# Side-chain swaps in a nanobody directed at an anti-anti-sigma regulatory factor

The starting design was a 123-residue nanobody (VHH), modelled against an anti-anti-sigma regulatory factor from Sphingomonadaceae. It sat across several target helices and their adjoining loops, held mainly by CDR2.

Target sequence: MTLLPNLSDVPATAIETIMLPVNGTTVTAEELKVRLVLAADLGGEMIIDASQVESVGQAMVQLLLAGRAEAQANDHPFTIINASPAFRARIEALGLAGPLGLVTEEETKS

Starting design: QVQLQESGGGLVQAGGSLRLSCAASERIFSRYAMGWFRQAPGREREFLAQISRSGRYTYYAESVKDRTTISRDNAKNTVYLEMNNLNADDTGIYFCAASRGAPTSSVENYKYWGQGTQVTVSS

The two are predicted to dock like this:
């Protein structure tokens, strides 16, 4: 994606890949929500990097599900990349790998 | 079927203003950020401005930011471009477009395009 210089008051963090925090706390969930709402307003691709995640809280799961649903409803791409072993294990245990798009096409056909 | 339609082009005097409208289908308008481009004869299509889905955030190309305003009316499914203090270099075809994301000069990142409206600036 080639971005033009931003001349308005859009925060730079809303344009970048969204890094999930090491631990999903209430505070980090609020920050994630702000970033997801902004990405949805900009009409952009949501790229979520889960590489640093060590624990996944319920609030984080609900926000990711809501973000993907919003993206799908509006024809926006939503991708989780670099899922850590802890993130993948938790999401798979919840049966949410498919709903969040974590599996490859060759491993699971939908 | 036409999904984006520009209007408001034509002949304008140097020093004057242009006021363009772009009507969109509700399906496109509610889902996409909206932008404006222009293309002068013999040149590549140039990004001018983009506005977010809610209208809360706007972006302008540096070359036109001091004299350009983009706005949207979500109740009318219409995006507007106003540009003041026109000169001959502003002559060209003006296009509205539905963005796949943040503003970019890459036209392939825009999913839907209008047919364009001609603006000609006379001395």
């Amino acid at each position: 994606m080639t971005l033009l210089p931003n001349l308005s008051d859009v925060p730079a963090t809303a344009i970048e890949t969204i890094m999930l925090p090491v631990n999903g706390t209430t505070v980090t969930a609020e920050e994630l929500k702000v970033r997801l709402v902004l990405a949805a307003d900009l009409g952009g691709e949501m790229i979520i990097d889960a590489s640093q995640v060590e624990s996944v809280g319920q609030a984080m799961v609900q926000l990711l599900l809501a973000g993907r649903a919003e993206a799908q409803a509006n024809d926006h791409p939503f991708t989780i990349i670099n899922a850590s072993p802890a993130f993948r294990a938790r999401i798979e245990a919840l049966g949410l790998a498919g709903p969040l798009g974590l599996v490859t096409e060759e491993e699971t056909k939908s | 079927q036409v999904q984006l339609q520009e209007s408001g082009g034509g002949l304008v005097q140097a020093g004057g203003s242009l006021r363009l409208s772009c009507a969109a289908s509700e399906r496109i308008f509610s889902r996409y950020a909206m932008g404006w481009f222009r293309q002068a004869p013999g040149r590549e299509r140039e990004f001018l401005a983009q506005i977010s889905r809610s209208g809360r955030y706007t972006y302008y190309a540096e070359s036109v930011k001091d004299r350009t305003t983009i706005s949207r009316d979500n109740a009318k499914n219409t995006v507007y471009l106003e540009m003041n203090n026109l000169n001959a270099d502003d002559t060209g075809i003006y296009f509205c477009a539905a963005s796949r994301g943040a503003p970019t000069s890459s036209v392939e990142n825009y999913k839907y395009w209008g047919q364009g409206t001609q603006v000609t600036v006379s001395s």

Residues are numbered sequentially along each chain, without an antibody numbering scheme. Binder Ser52, Arg53 and Ser54 all hydrogen-bonded to target Asp41, and Arg53 also formed a salt bridge with target Glu70. Binder Tyr57 and Tyr59 covered a nonpolar patch around target Val10, Leu38 and Leu42. Outside CDR2, binder Arg31 met target Asn74 and His76, while binder Lys111 paired with target Asp75.

All structures and binding outcomes were computed, and none was measured. Each design was built from and compared with the best one so far, called the working design.

## 1. Tyr57→Ile + Gly101→Asp

Relative to the starting design, Tyr57→Ile + Gly101→Asp made the predicted interaction much weaker. Binder Tyr57 in CDR2 had rested against target Asp9, Val10 and Leu38, while Gly101 in CDR3 had grazed target Leu42, Gly43 and Gly44. The variant could not be placed reliably, so its contacts were unknown. Loss of the aromatic ring, the added charge or both may have been responsible, and neither swap was kept.

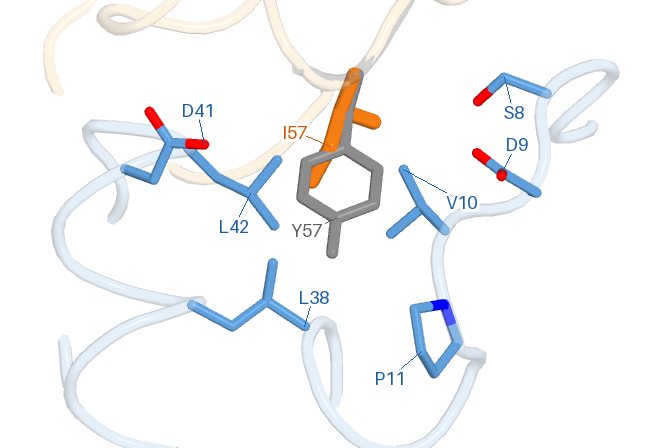
Binder Tyr57→Ile overlaid on the earlier pose, with the old side chain in gray, the new one in orange, and target residues including Asp9, Val10 and Leu38 in blue. Dashes in these pictures mark polar contacts in a single prediction; some don't hold up in repeat predictions, and the text doesn't count them.

## 2. Lys111→His

The Lys111→His swap hurt predicted binding and was dropped. Binder Lys111 in CDR3 had formed a salt bridge with target Asp75. No dependable pose emerged for the variant, but histidine, being shorter and mostly uncharged at neutral pH, probably could not sustain that pairing.

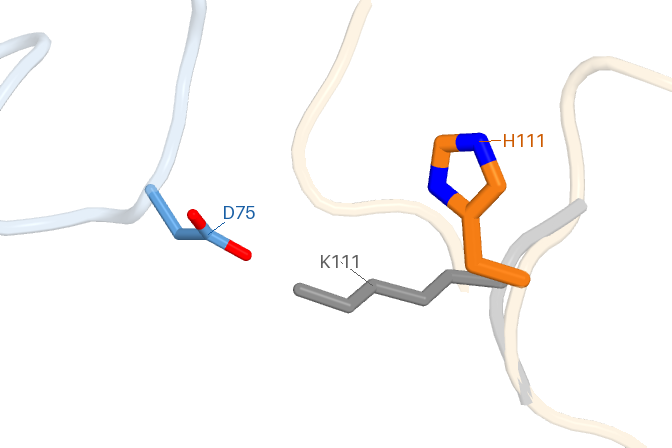
Binder Lys111→His overlaid on the earlier pose, beside target Asp75.

## 3. Gly101→Ile

When Gly101→Ile was tried, modelled binding dropped. Binder Gly101 had lain just within reach of target Leu42, Gly43 and Gly44, where a helix gives way to a loop. A branched side chain might have crowded this spot or restricted the CDR3 backbone, although the variant's placement was too uncertain to tell. Glycine was retained.

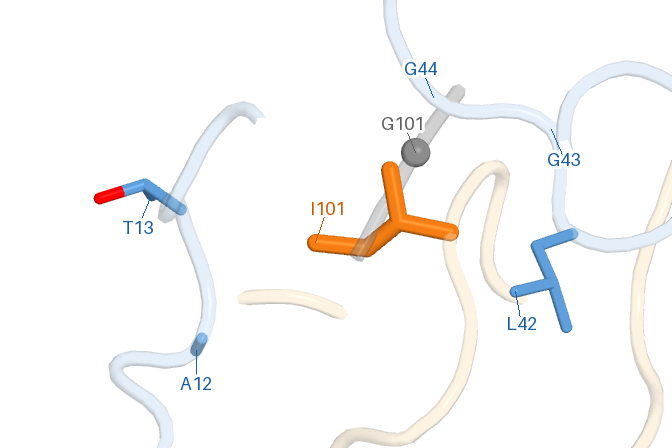
Binder Gly101→Ile with target Ala12, Thr13, Leu42, Gly43 and Gly44.

## 4. Gly101→Asp

The complex with the binder bearing Gly101→Asp was predicted to be looser than with the working design, and the swap was discarded. No trustworthy pose showed what replaced glycine's light contacts with target Leu42 to Gly44. A carboxylate held close to the backbone may have been hard to accommodate there. The loss was smaller than in design 1, suggesting that Tyr57→Ile had added its own penalty.

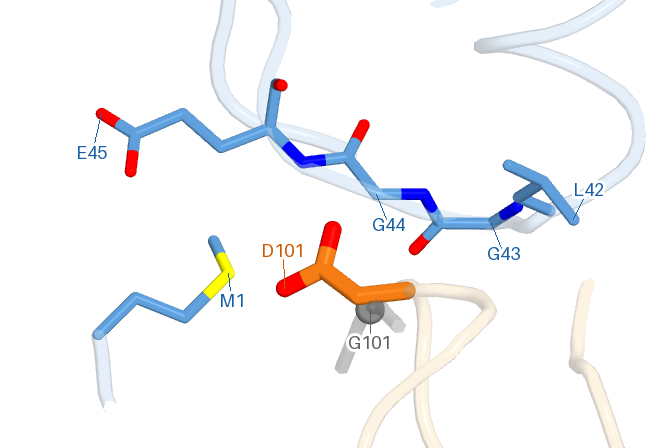
Binder Gly101→Asp overlaid on the earlier pose, near target Leu42, Gly43, Gly44 and Glu45.

## 5. Ser30→His + Tyr32→Asp

With the working design as the baseline, Ser30→His + Tyr32→Asp lowered predicted affinity. In CDR1, binder Ser30 had brushed target Asn74, and binder Tyr32 had brushed target Asp75. The new contacts could not be assigned. Repulsion between the introduced aspartate and target Asp75 was plausible, but the swaps were not separated, and both were dropped.

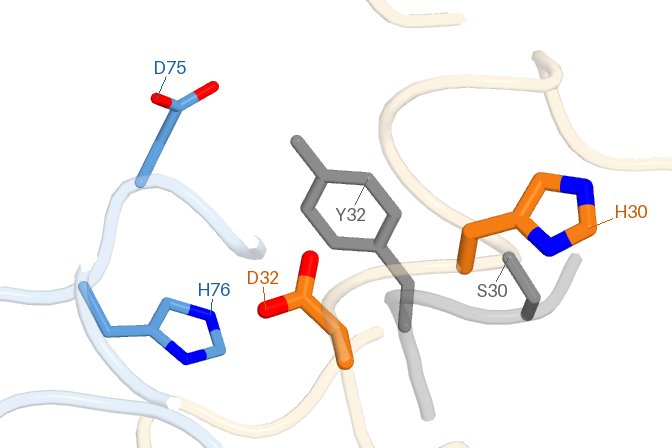
Binder Ser30→His + Tyr32→Asp with target Asp75 and His76.

## 6. Arg53→Val + Pro103→Thr

Arg53→Val + Pro103→Thr gave what was predicted to be a far poorer binder than the working design. Besides its salt bridge with target Glu70, binder Arg53 had hydrogen-bonded to target Ala40, Asp41 and Asn74 and leaned on Gly43 and His76. Binder Pro103 in CDR3 had only skimmed target Leu3 and Leu4. The variant had no reliable pose and was set aside. Valine lacks arginine's reach and charge, which made it the likelier cause, though it was not tested alone.

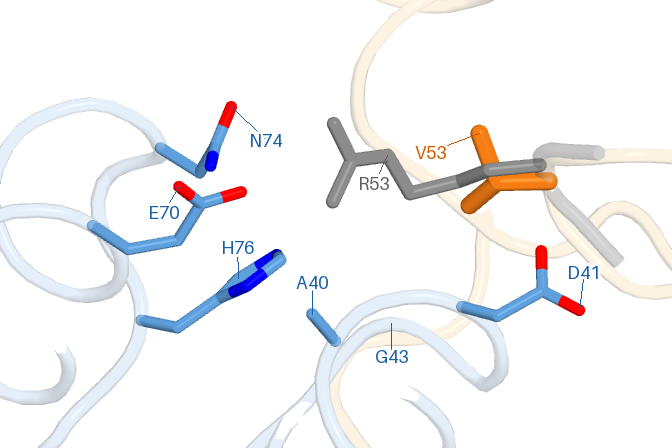
Binder Arg53→Val with target Ala40, Asp41, Glu70, Asn74 and His76.

## 7. Ser54→Asp + Tyr57→Ile

Relative to the working design, Ser54→Asp + Tyr57→Ile made the computed interaction much weaker. Binder Ser54 had hydrogen-bonded to target Asp41 through both backbone and side chain, so aspartate would have set one acid against another. Isoleucine may also have covered target Val10 and Leu38 less well than tyrosine. The variant's uncertain placement left both ideas unconfirmed, and neither swap was kept.

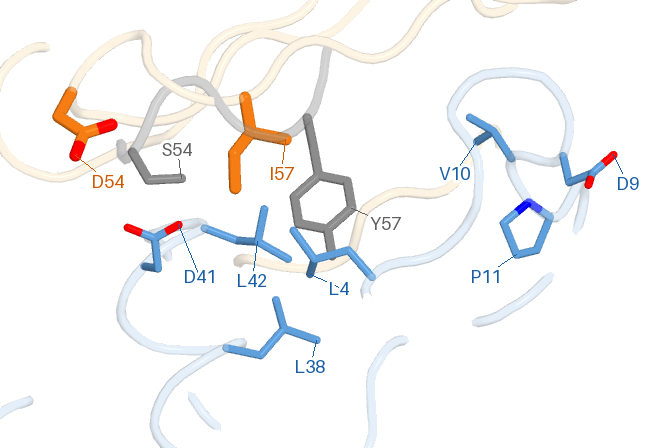
Binder Ser54→Asp + Tyr57→Ile with target Val10, Leu38, Asp41 and Leu42.

## 8. Ser99→Thr

The Ser99→Thr swap hurt modelled binding, leaving the starting sequence as the working design. Binder Ser99 in CDR3 had made only marginal contact with target Gly43, and the variant could not be positioned with confidence. The contacts did not explain the loss.

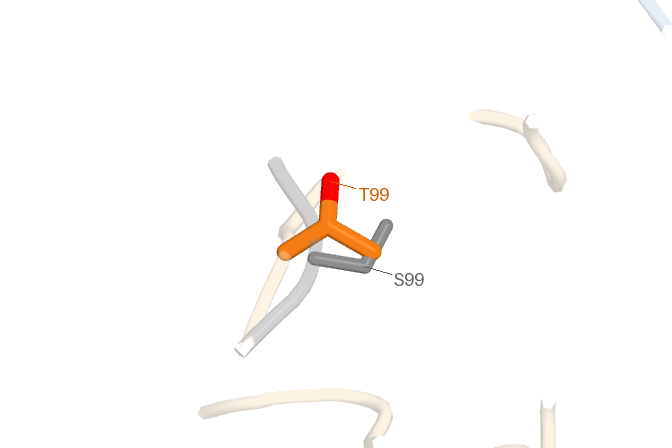
Binder Ser99→Thr overlaid on the earlier pose, with no target residue near enough to be drawn.

## 9. Ser99→Arg + Thr104→Tyr

When Ser99→Arg + Thr104→Tyr was tried, predicted binding rose. Binder Arg99 hydrogen-bonded to the backbone of target Leu42, whereas serine had merely approached target Gly43. Also in CDR3, binder Tyr104 lay against target Ala12, replacing threonine's faint contact with target Thr2. Arginine's long, hydrogen-donating side chain plausibly suited the exposed carbonyls at a helix end.

The pose also shifted. Binder Ser52 and Arg56 settled against target Leu42 and Leu4, respectively, and binder Tyr57 gained a hydrogen bond to the backbone of target Pro5. Neither swap could be credited alone, and both entered the working design.

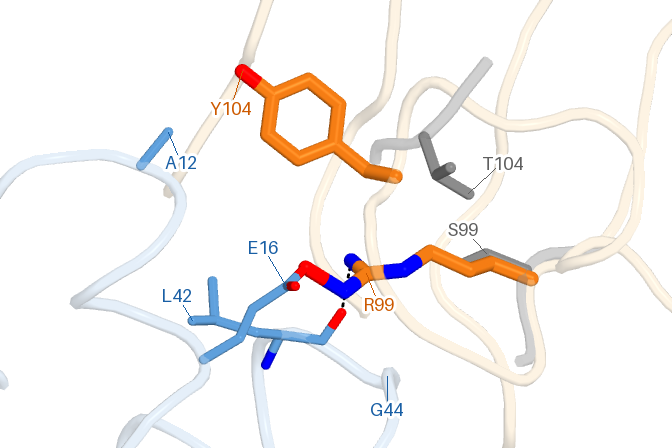
Binder Ser99→Arg + Thr104→Tyr, with the old binder overlaid on the new pose, near target Ala12, Glu16, Leu42 and Gly44.

## 10. Arg31→Asn + Arg56→Lys

The complex bearing Arg31→Asn + Arg56→Lys was expected to be looser than that of the working design. Binder Asn31 preserved arginine's contact with target Asn74 and its backbone hydrogen bond to target His76. In CDR2, however, binder Lys56 left target Leu4 and only grazed Asp41, and binder Tyr57 lost its bond to target Pro5. This pointed tentatively to position 56, and both swaps were discarded.

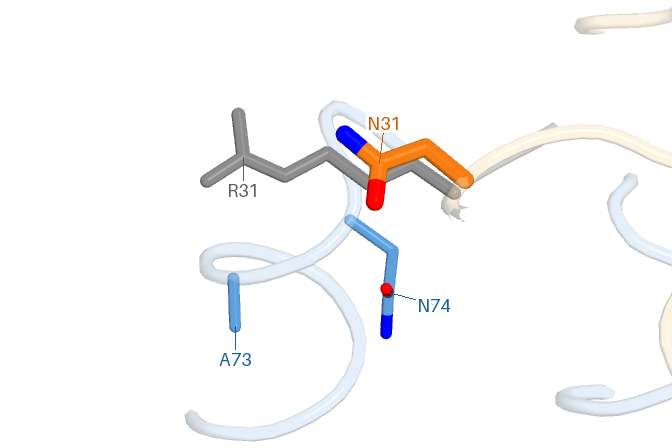
Binder Arg31→Asn beside target Ala73 and Asn74.

## 11. Tyr57→Leu + Tyr104→Met

With the working design as the baseline, Tyr57→Leu + Tyr104→Met raised predicted affinity, and both swaps were carried forward. Binder Tyr57 had contacted target Leu4, Pro5, Leu7 and Leu38, whereas leucine nestled against target Leu7 and Leu42. Binder Met104 gave up tyrosine's close contact with target Ala12, only skirting Ala12, Glu16 and Leu42.

Binder Tyr59 gained a hydrogen bond to the backbone of target Val10 and contact with Pro11, while binder Ser52 and Arg56 lost the packing acquired in design 9. The slimmer side chains may have let the binder seat better on this nonpolar patch. Isoleucine at position 57 had appeared in much weaker predicted complexes, but alongside different swaps, so branching was only one possible explanation for the contrast.

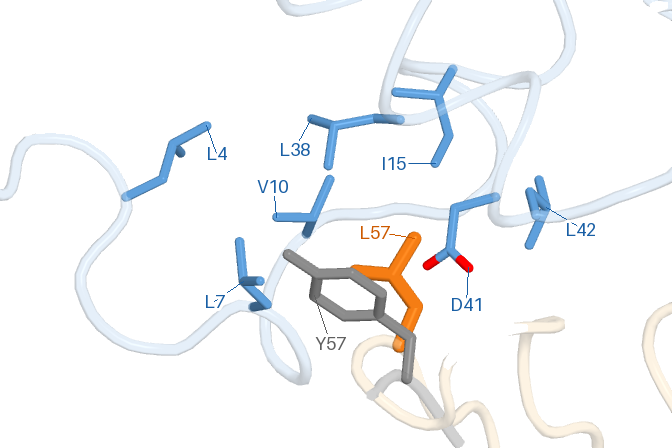
Binder Tyr57→Leu with target Leu4, Leu7, Val10, Ile15, Leu38 and Leu42.

## 12. Tyr32→Phe + Arg99→Asn

Tyr32→Phe + Arg99→Asn yielded a far poorer predicted binder than the working design and was not kept. By this stage, binder Tyr32 hydrogen-bonded to target Asp75 and rested on Asp75 and His76. Phenylalanine, lacking the hydroxyl, scarcely reached target His76. The shorter binder Asn99 lost arginine's bond to the backbone of target Leu42.

Binder Arg100 also lost its salt bridge and hydrogen bond with target Asp75, and binder Tyr59 parted from target Ala12. A new contact between binder Ala33 and target Leu42 did not compensate. The missing polar bonds probably mattered, although each swap's share was unresolved.

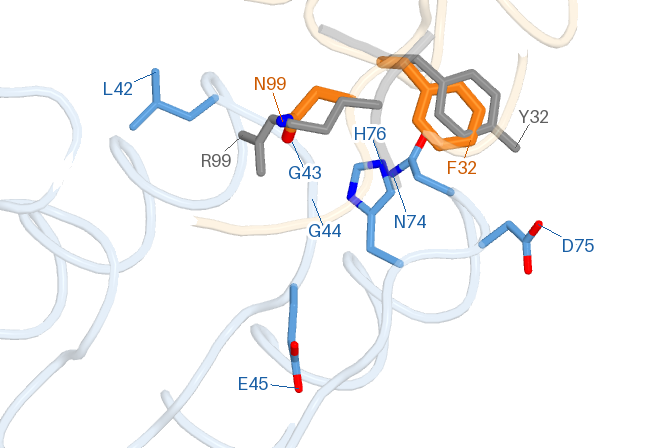
Binder Tyr32→Phe + Arg99→Asn with target Leu42 to Glu45 and Asn74 to His76.

## 13. Gly101→Glu

Relative to the working design, Gly101→Glu made the predicted interaction stronger, and it was adopted. Glycine had hardly touched target Gly44 and Glu45, whereas binder Glu101 formed a backbone-to-backbone hydrogen bond with target Gly44 and lay against Pro77. The backbone of binder Arg100 gained a bond to target His76, and binder Ala102 and Leu57 gained packing against target Glu45 and Ile15, respectively.

Glutamate formed no salt bridge, so the benefit seemed to come from packing and backbone alignment. Its longer, flexible side chain may have fitted where isoleucine and aspartate had not, although those were tried before the pose shifted.

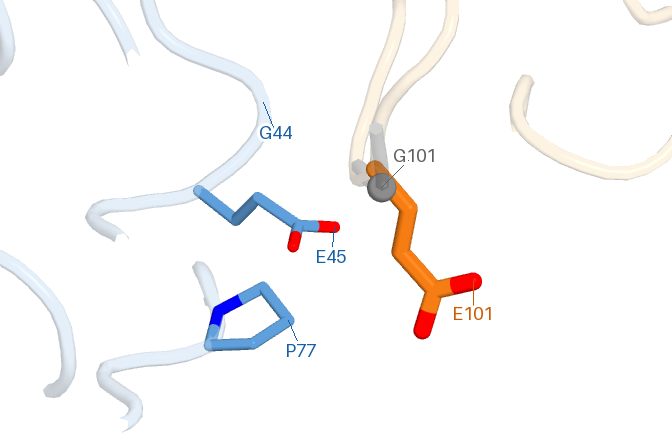
Binder Gly101→Glu with target Gly44, Glu45 and Pro77.

## 14. Ala102→Gly + Met104→Tyr

The Ala102→Gly + Met104→Tyr change hurt predicted binding severely and was rejected. Binder Ala102 had pressed against target Glu45 and bonded to it through its own backbone, whereas glycine only brushed target Ile15 and Glu45, perhaps because the loop became more flexible. Binder Tyr104 regained close contact with target Ala12, but binder Leu57 lost target Ile15, and binder Tyr59 lost its bond to target Val10 and its contact with Pro11.

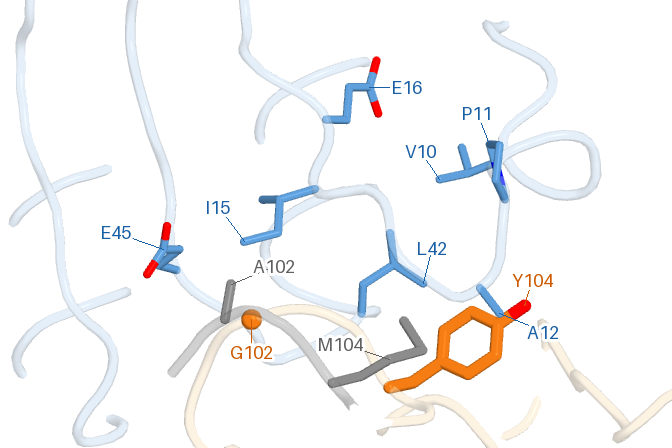
Binder Ala102→Gly + Met104→Tyr with target Val10, Pro11, Ala12, Ile15 and Glu45.

## 15. Met104→Tyr

When Met104→Tyr was tried alone, modelled binding dropped sharply, so methionine stayed. Tyrosine sat against target Ala12, where methionine had only skimmed Ala12 and Leu42. The pose shifted, however, and binder Leu57 lost target Ile15, while binder Tyr32 and Arg100 no longer rested on target Asp75.

This swap thus sufficed for a large loss without Ala102→Gly. The rigid ring apparently gained local contact at the expense of the wider fit. In design 9, it had replaced threonine in a different setting and arrived with Arg99, which may have masked any cost.

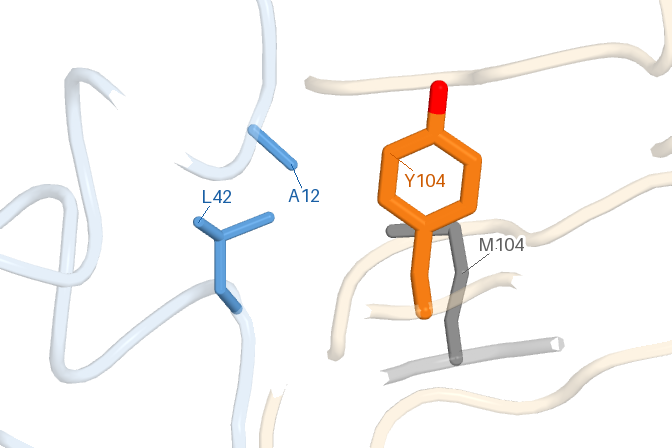
Binder Met104→Tyr beside target Ala12 and Leu42.

## 16. Leu57→Trp + Met104→Tyr

The complex bearing Leu57→Trp + Met104→Tyr was predicted to be far looser than that of the working design, and neither swap was kept. Binder Leu57 had fitted among target Leu7, Ile15 and Leu42, with binder Met104 lying lightly by target Ala12. No credible pose was obtained for the variant. Tryptophan may have been too bulky, but Met104→Tyr alone had already caused a large loss, so its own effect remained unknown.

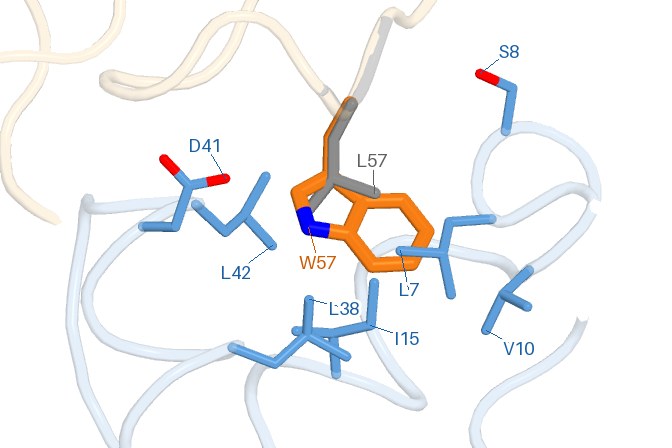
Binder Leu57→Trp overlaid on the earlier pose, near target Leu7, Val10, Ile15, Leu38 and Leu42.

## The final design and what the predictions favored

Design 13 was the best overall, differing from the start by Tyr57→Leu + Ser99→Arg + Gly101→Glu + Thr104→Met. Its predicted binding was far better than that of the starting design, and its interface was modelled with moderate confidence.

Final design: QVQLQESGGGLVQAGGSLRLSCAASERIFSRYAMGWFRQAPGREREFLAQISRSGRLTYYAESVKDRTTISRDNAKNTVYLEMNNLNADDTGIYFCAARREAPMSSVENYKYWGQGTQVTVSS

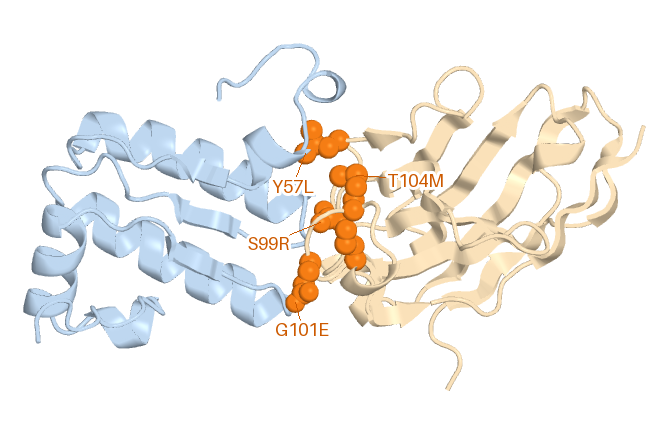
The whole final complex, with the target in pale blue, the binder in pale orange and the side chains that differ from the start as orange spheres.

The predictions favored hydrogen-bond donors and positive charges opposite the target's acidic residues. Binder Ser52, Arg53 and Ser54 surrounded target Asp41, with Arg53 extending to target Glu70. Binder Tyr32, Arg100 and Lys111 converged on target Asp75, while binder Arg31 held the neighboring Asn74 and His76. In the final complex, binder Arg99 paired with target Glu16 and bonded to the backbone of target Leu42 and Gly43. Binder Glu101 and Ala102 followed the target loop at Gly44 and Glu45 through backbone hydrogen bonds.

On the nonpolar patch, the predictions favored a medium-sized aliphatic side chain, binder Leu57, against target Leu7, Ile15 and Leu42. It was accompanied by the aromatic binder Tyr59 over target Val10 to Ala12 and a flexible, lightly touching binder Met104.

Among single binder swaps, they disfavored tyrosine in place of Met104 and, in the starting design, histidine at 111, threonine at 99, and isoleucine or aspartate at 101. Paired swaps argued less directly against placing acids opposite target Asp41 or Asp75, shortening binder Arg53 or Arg99, or removing the hydroxyl of binder Tyr32. Overall, the predictions favored side chains that let the polar and nonpolar contacts form together.